# Design review: a nanobody against ErpA

The target is the bacterial iron-sulfur cluster insertion protein ErpA: MTLKVTDKAAELLREIKEELAEAPDQTLRLVQREGSFELAFDEAREGDQVYHSEGIPVLLVSPSVADLLANATIDVEETDQGPRLTLSTSE

The starting binder is a 117-residue nanobody: EVQLVESGGGLVQPGGSLTLSCAASGFTISNYNMAWYRQAPGKKRELVAFILVGSMRIYMDSVKGRFTISRDNAKNSVYLQMNSLRAEDTAVYYCAAIRGSFRVDSWGQGTLVTVSS

A model of the two together, with the target as the first chain:
Amino acid sequence: MTLKVTDKAAELLREIKEELAEAPDQTLRLVQREGSFELAFDEAREGDQVYHSEGIPVLLVSPSVADLLANATIDVEETDQGPRLTLSTSE
Amino acid sequence: EVQLVESGGGLVQPGGSLTLSCAASGFTISNYNMAWYRQAPGKKRELVAFILVGSMRIYMDSVKGRFTISRDNAKNSVYLQMNSLRAEDTAVYYCAAIRGSFRVDSWGQGTLVTVSS
């Protein structure tokens, strides 16, 4: 029904926000671009699906992107080079 | 030794486009988060776009929808496609390699972009 963001992914997104955001109201938004997905800092908008880590908003998803990703999961894969965000679908 | 060499800067009219390139040597970019920063005259150096080891891309609000960061691990290079350029995009653009702590490990020398009518 709805995009899943694992606790580990939310934590990494929080760390990214804490290190890179220029203002507290700037939160990463998942955006679709040319067949892939990216993150961009943005202000929350009415209708967004908002994900949190420890009470802090860490990911914004518009209604249209939420519909596209209803069966998807954002997770973290631990690699030899460090943690990596992943996006997968169950289809 | 680690080197980052930017190229592709120049003079462009508002609304125009440029592609910046960053060639890395002395290390493998596939192991690093990579970023573009910029510094306008009289201002602090600021982040523009960030690409994670896993190819997830992160953009600052001021450039979202206009700029695209990418990497080519086979060429050991990072790129910044800049579209719909505005006068406020005028700056020296720096490529950066970042490990672990989101702190810059290595900087390039910079390439100047001037957006002027």

The site combines a target strand, around E38 to F41, with a helix carrying E15, I16, E19 and L20. The binder's CDR2 pairs with the strand through backbone hydrogen bonds, CDR3 rests against the helix, and CDR1 reaches target Q81 in a loop. Numbering is sequential along each chain and follows no antibody scheme. All structures and binding outcomes here are computed predictions, not measurements.

Each candidate is made from the best design so far, called the reference, and compared with it. Substitutions are always in the binder.

## R57→K and G100→R

In CDR2, R57 lies against target E38, forms a salt bridge with it, and bonds through its backbone to target L39. G100, in CDR3, has no steady contact. This candidate is predicted to bind more tightly than the starting design and becomes the reference.

K57 keeps the backbone bond but gives up target E38, so that salt bridge appears dispensable. R100 grazes target Q81, G82 and P83, binder V53 gains contact with Q81, and binder L52 leaves target L85. Reaching the loop may help, though the effects of the two substitutions cannot be separated.

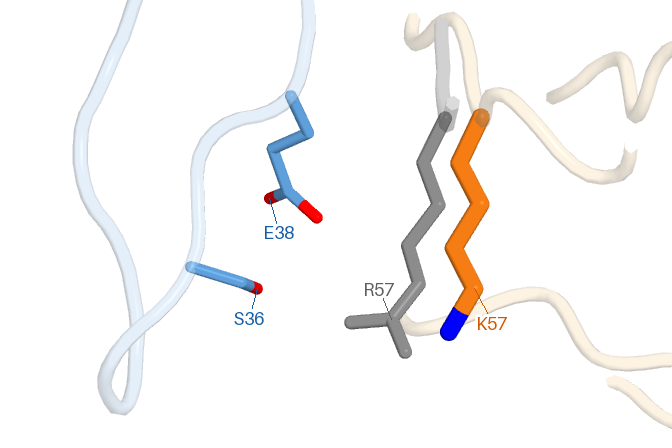
R57→K beside target S36 and E38, with the old side chain gray, the new one orange and target residues blue. In every panel, a dashed line is a polar contact in that particular model; the discussion ignores those that don't recur across predictions.

## I58→W

I58, in CDR2, sits among the hydrophobic target residues I16, L39 and F41. With tryptophan here, the binder is expected to associate far less readily than the reference, which stays in place.

No reliable binding arrangement emerges. The likely reason is size: a space between helix and strand that suits isoleucine may not admit a rigid indole.

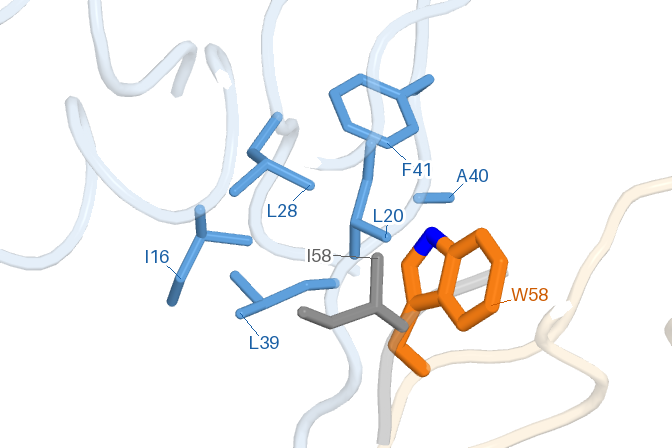
I58→W among target I16, L20, L28, L39, A40 and F41.

## F50→Y, Y59→M and R100→S

In CDR2, F50 touches target L20, while Y59 lies against target E38 and makes backbone bonds to L39 and F41. R100 brushes the target's Q81 loop. The predicted outcome is a large loss, and the candidate is dropped.

The complex is too uncertain to show new contacts. A hydroxyl beside a leucine, the missing ring at position 59 or the shorter reach at position 100 could each contribute.

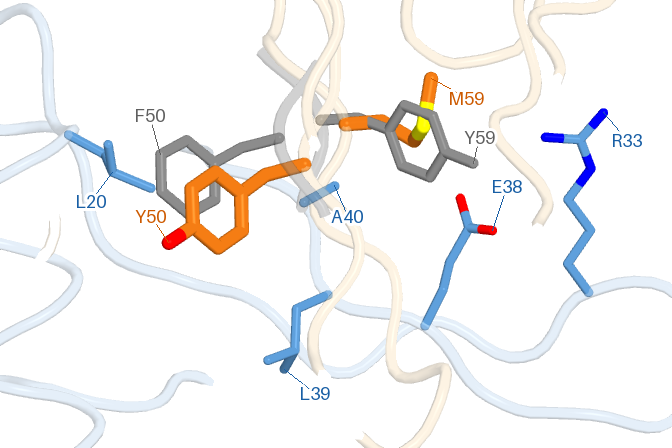
Y59→M and F50→Y with target L20, R33, E38, L39 and A40.

## R103→K

R103, in CDR3, has no stable partner on the target. The substitution seems to help predicted binding, and this candidate becomes the reference.

K103 keeps the positive charge and likewise makes no steady contact. Elsewhere, binder Y59 gains a hydrogen bond to target R33, and binder M56 loses target L85. The effect may be indirect, as the contacts offer no clear explanation.

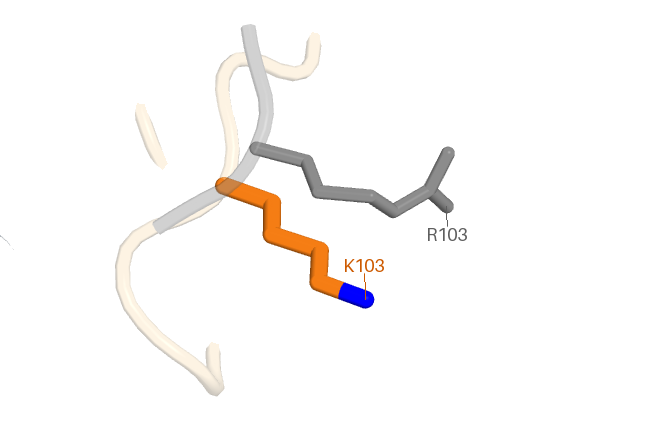
R103→K, with no target residue near enough to be drawn.

## N31→Q, K57→G and Y59→I

N31, in CDR1, touches target Q81. K57 and Y59 make the backbone bonds to the target strand, and Y59 also meets target R33 and E38. Carrying these substitutions, the binder is predicted to bind far worse, so none is kept.

Q31 still reaches target Q81, and the strand pairing survives. I59 touches target E38 and A40 but cannot hydrogen-bond to R33, which also loses its bond to the backbone of binder F67. Strand pairing alone seems insufficient, with the lost bonds and glycine's flexibility both plausible costs.

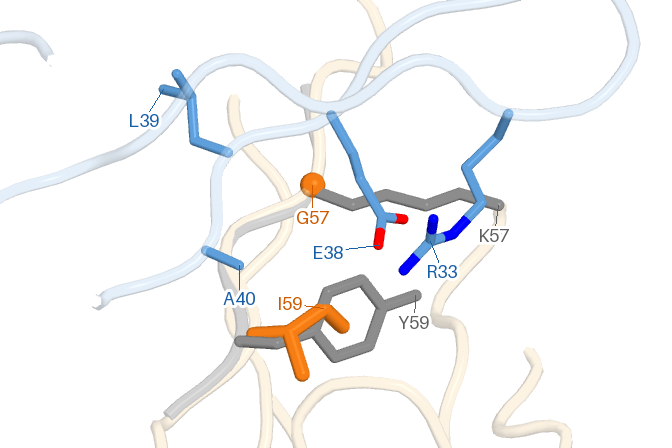
Y59→I and K57→G with target R33, E38, L39 and A40.

## N31→M, I58→T and F102→V

N31 meets target Q81, I58 sits among target I16, L39 and F41, and F102 in CDR3 covers target L12, E15, I16 and E19. The modelled candidate may well bind far less tightly than the reference and is set aside.

Its position on the target is unresolved. Threonine brings polarity to a hydrophobic patch, and valine offers the helix less surface than phenylalanine. Either could matter, but no substitution is isolated.

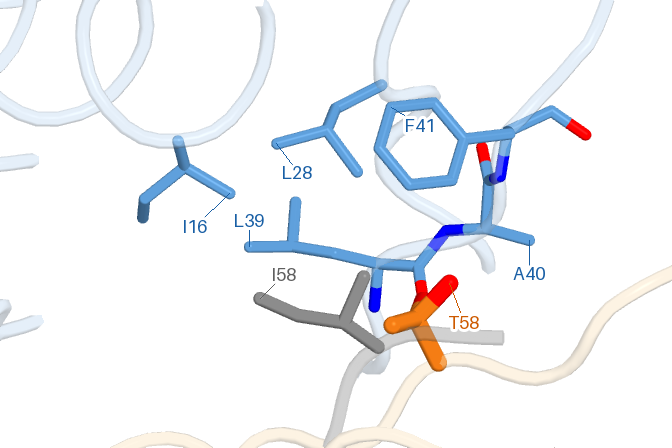
I58→T among target I16, L28, L39, A40 and F41.

## G54→I

G54, in CDR2, makes only glancing contact with target R84. The isoleucine candidate is computed to associate much less readily, and glycine stays.

There is no dependable complex to inspect. A branched side chain may crowd the target, or CDR2 may need a backbone shape that glycine adopts more easily. Light contact does not necessarily mean spare room.

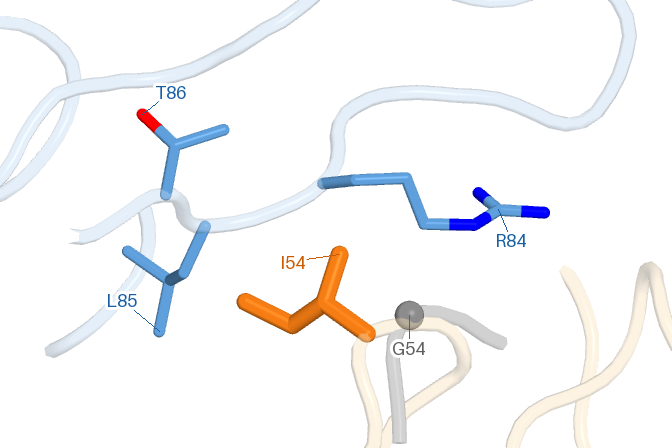
G54→I near target R84, L85 and T86.

## Y59→V

Y59 hydrogen-bonds to target R33, rests against E38 and pairs with the backbone of L39 and F41. The result for predicted engagement is a large loss, and the reference stands.

The binder cannot be placed with confidence. Because this substitution comes alone, it points to the tyrosine side chain itself. Valine suits strands, but it lacks the broad ring and distant hydroxyl that probably secure this one against the target.

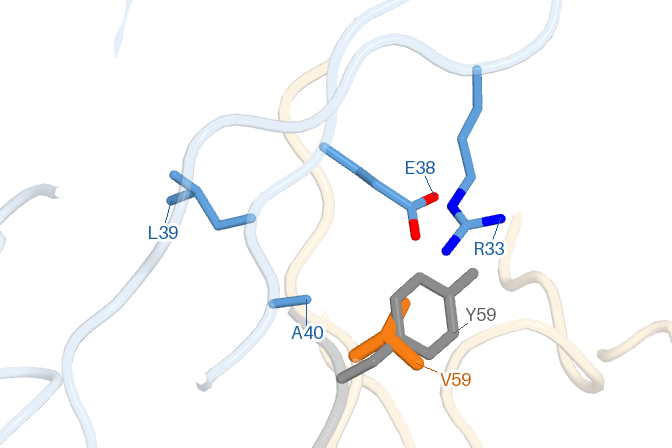
Y59→V beside target R33, E38, L39 and A40.

## M56→L and I58→W

M56, in CDR2, lies against target E38 and L39, while I58 contacts target I16, L39 and F41. The pair seems to hurt predicted binding badly and is not carried forward.

No trustworthy interface forms. Tryptophan at position 58 is already damaging alone and could account for the result, so little can be concluded about leucine at position 56.

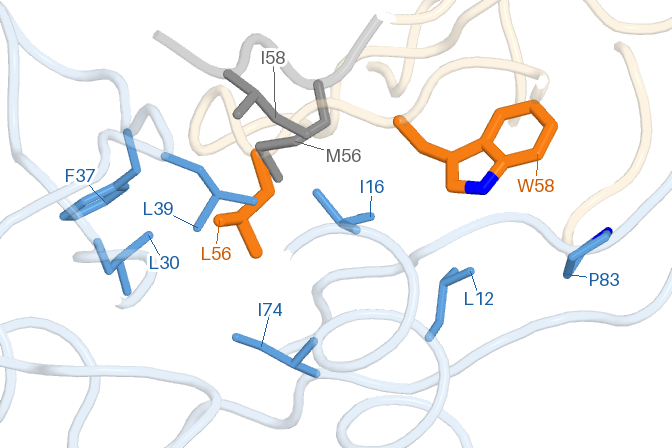
M56→L and I58→W with target L12, I16, L30, F37, L39, I74 and P83.

## F50→V and Y59→K

F50 contacts target L20, and Y59 joins the target strand while engaging R33 and E38. With both rings replaced, the binder is expected to bind far worse than the reference, which is retained.

The new contacts cannot be read reliably. Lysine could in principle pair with target E38, but it also brings positive charge near R33. Losing tyrosine is a sufficient explanation, which leaves the effect of V50 unknown.

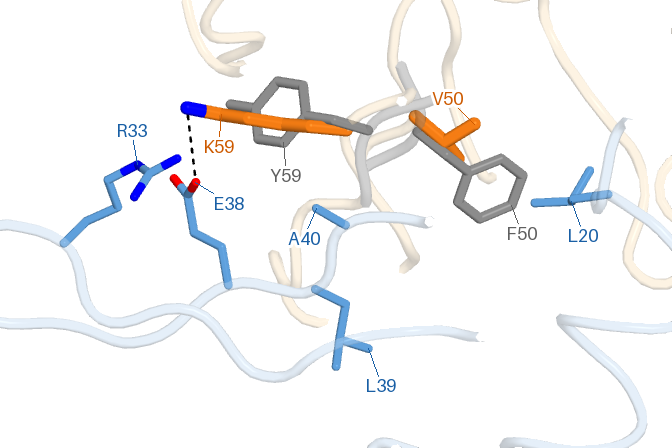
Y59→K and F50→V with target L20, R33, E38, L39 and A40.

## V53→T

V53, in CDR2, has no persistent target contact in the current reference. Taken alone, the substitution is predicted to make binding much weaker, and valine is kept.

T53 just reaches target Q81, while binder Y59 loses its hydrogen bond to target R33. Threonine is close to valine in shape, so its polarity may unsettle CDR2, although the local contacts hardly explain so large an effect.

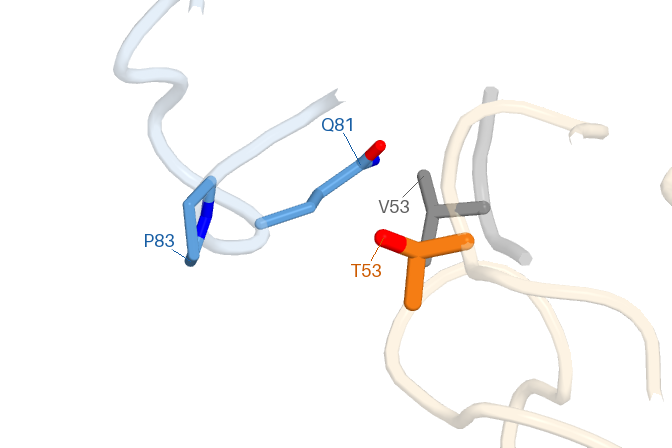
V53→T near target Q81 and P83.

## M56→Y and K57→Y

M56 touches target E38 and L39, and K57 bonds to the backbone of that same leucine. The double tyrosine candidate is modelled as associating far less readily and is discarded.

The prediction settles on no clear arrangement. Adjacent bulky rings may keep CDR2 from approaching closely enough to pair with the strand, but either substitution could be responsible.

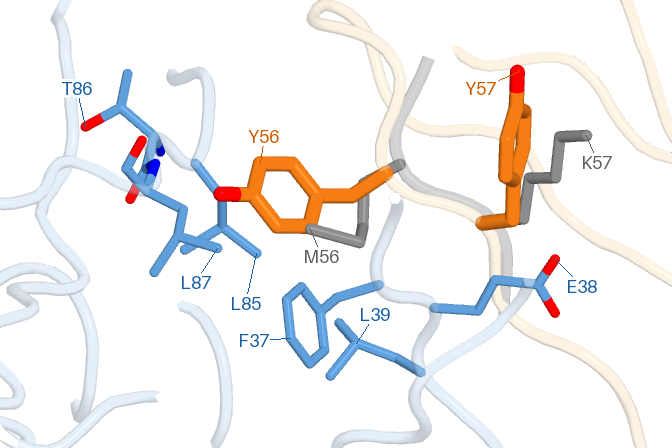
M56→Y and K57→Y with target F37, E38, L39, L85, T86 and L87.

## N31→D, Y32→N and D105→S

N31 touches target Q81, whereas Y32 in CDR1 and D105 in CDR3 make no lasting contact. The computed outcome is a large improvement, and all three substitutions enter the reference.

D31 still touches target Q81, and neither N32 nor S105 gains a partner. The contacts do not explain the gain. A change in how the binder's loops support one another is one possibility.

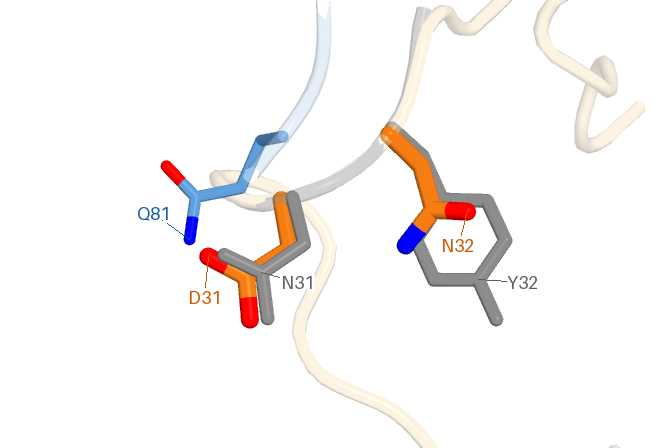
N31→D and Y32→N near target Q81.

## L52→M and S101→D

In this reference, L52 in CDR2 contacts target L85, and S101 in CDR3 skims target E19. Together the substitutions seem to help predicted binding, and both are carried forward.

M52 now lies against target I16, while D101 remains in only marginal contact with target E19. Flexible methionine may fit the hydrophobic face of the helix better. That is more plausible than a benefit from two neighbouring acids, but neither substitution is tested alone.

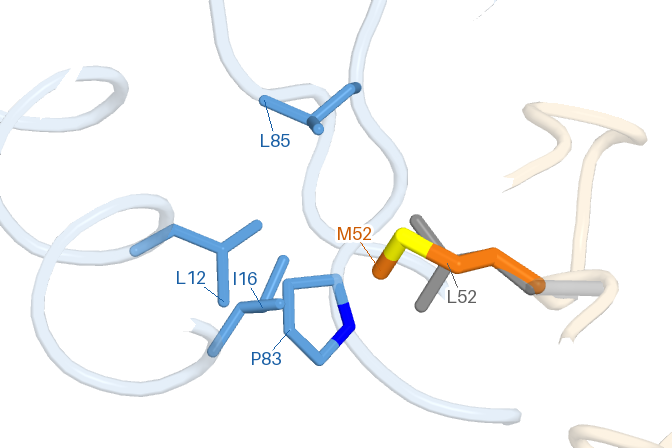
L52→M among target L12, I16, P83 and L85.

## D31→N

D31 rests against target Q81, and this substitution restores the starting residue. Carrying it, the binder is predicted to bind about as well as the reference, which keeps D31.

N31 makes the same contact, so charge appears unimportant here. This suggests that the earlier large gain owes more to Y32→N, D105→S or both.

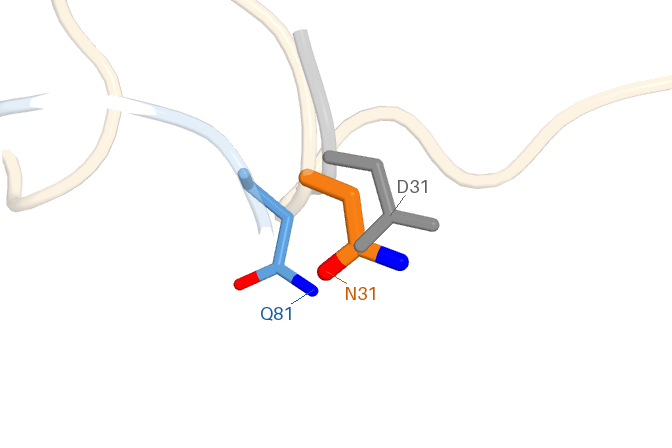
D31→N beside target Q81.

## F50→I

F50 lies against target L20 on the helix. By prediction, the isoleucine candidate may well bind as tightly as the reference, so F50 remains.

I50 has only a light contact with target L20, but binder F102 now meets that residue. One hydrophobic side chain may be compensating for the reduced reach of another.

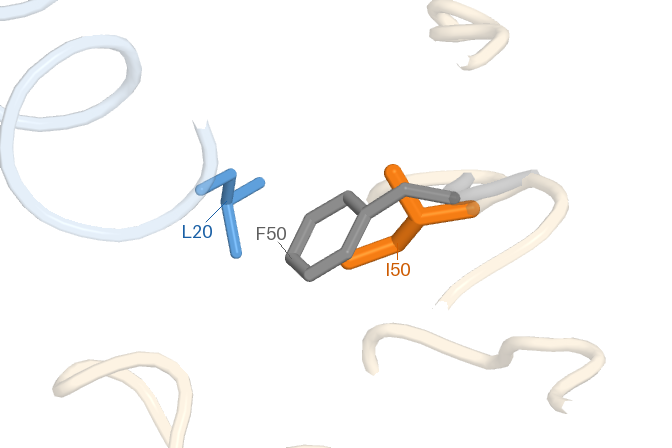
F50→I beside target L20.

## The resulting design

The best design overall is the candidate that introduces L52→M and S101→D: EVQLVESGGGLVQPGGSLTLSCAASGFTISDNNMAWYRQAPGKKRELVAFIMVGSMKIYMDSVKGRFTISRDNAKNSVYLQMNSLRAEDTAVYYCAAIRRDFKVSSWGQGTLVTVSS

It also carries N31→D, Y32→N, R57→K, G100→R, R103→K and D105→S. It is predicted to bind far better than the start, with a confidently modelled interface. In this complex, binder R100 contacts target G82, and binder K103 forms a salt bridge with target E19 that is not seen when the lysine is introduced.

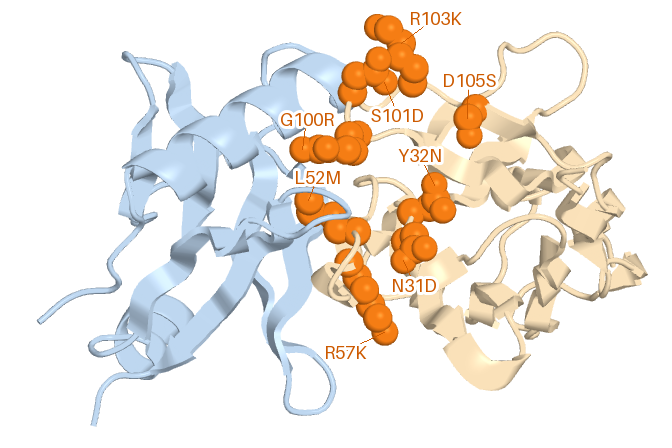
The whole final complex, with the target pale blue, the binder pale orange and side chains that differ from the start as orange spheres.

## What ErpA wants from a binder

The predictions favor a CDR2 that pairs with the backbone of target L39 and F41, supported by well-fitted side chains. Binder position 58 suits a compact hydrophobic residue, isoleucine, against target I16, L39 and F41. Position 59 favors tyrosine, which reaches both target E38 and R33. Glycine at 54 and valine at 53 are worth preserving despite their sparse contacts, while position 57 can do without its salt bridge.

The favored design also covers the target helix with hydrophobic side chains: binder M52 and F102 at target I16, and binder L47 and F50 at target L20. The framework adds a salt bridge from K64 to target D42 and hydrogen bonds from F67 and T68 to target R33, none of them tested directly. Binder position 50 accepts isoleucine, and position 31 takes asparagine or aspartate.

The predictions argue against tryptophan at 58, a bulky residue at 54, a polar one at 53, and replacing Y59. Glycine at 57, tyrosines at 56 and 57, threonine at 58 and valine at 102 are suspect, though seen only in combinations. The predicted gains come from keeping I58 and Y59 intact while adjusting nearby CDR2 positions and the flanking CDR1 and CDR3 loops.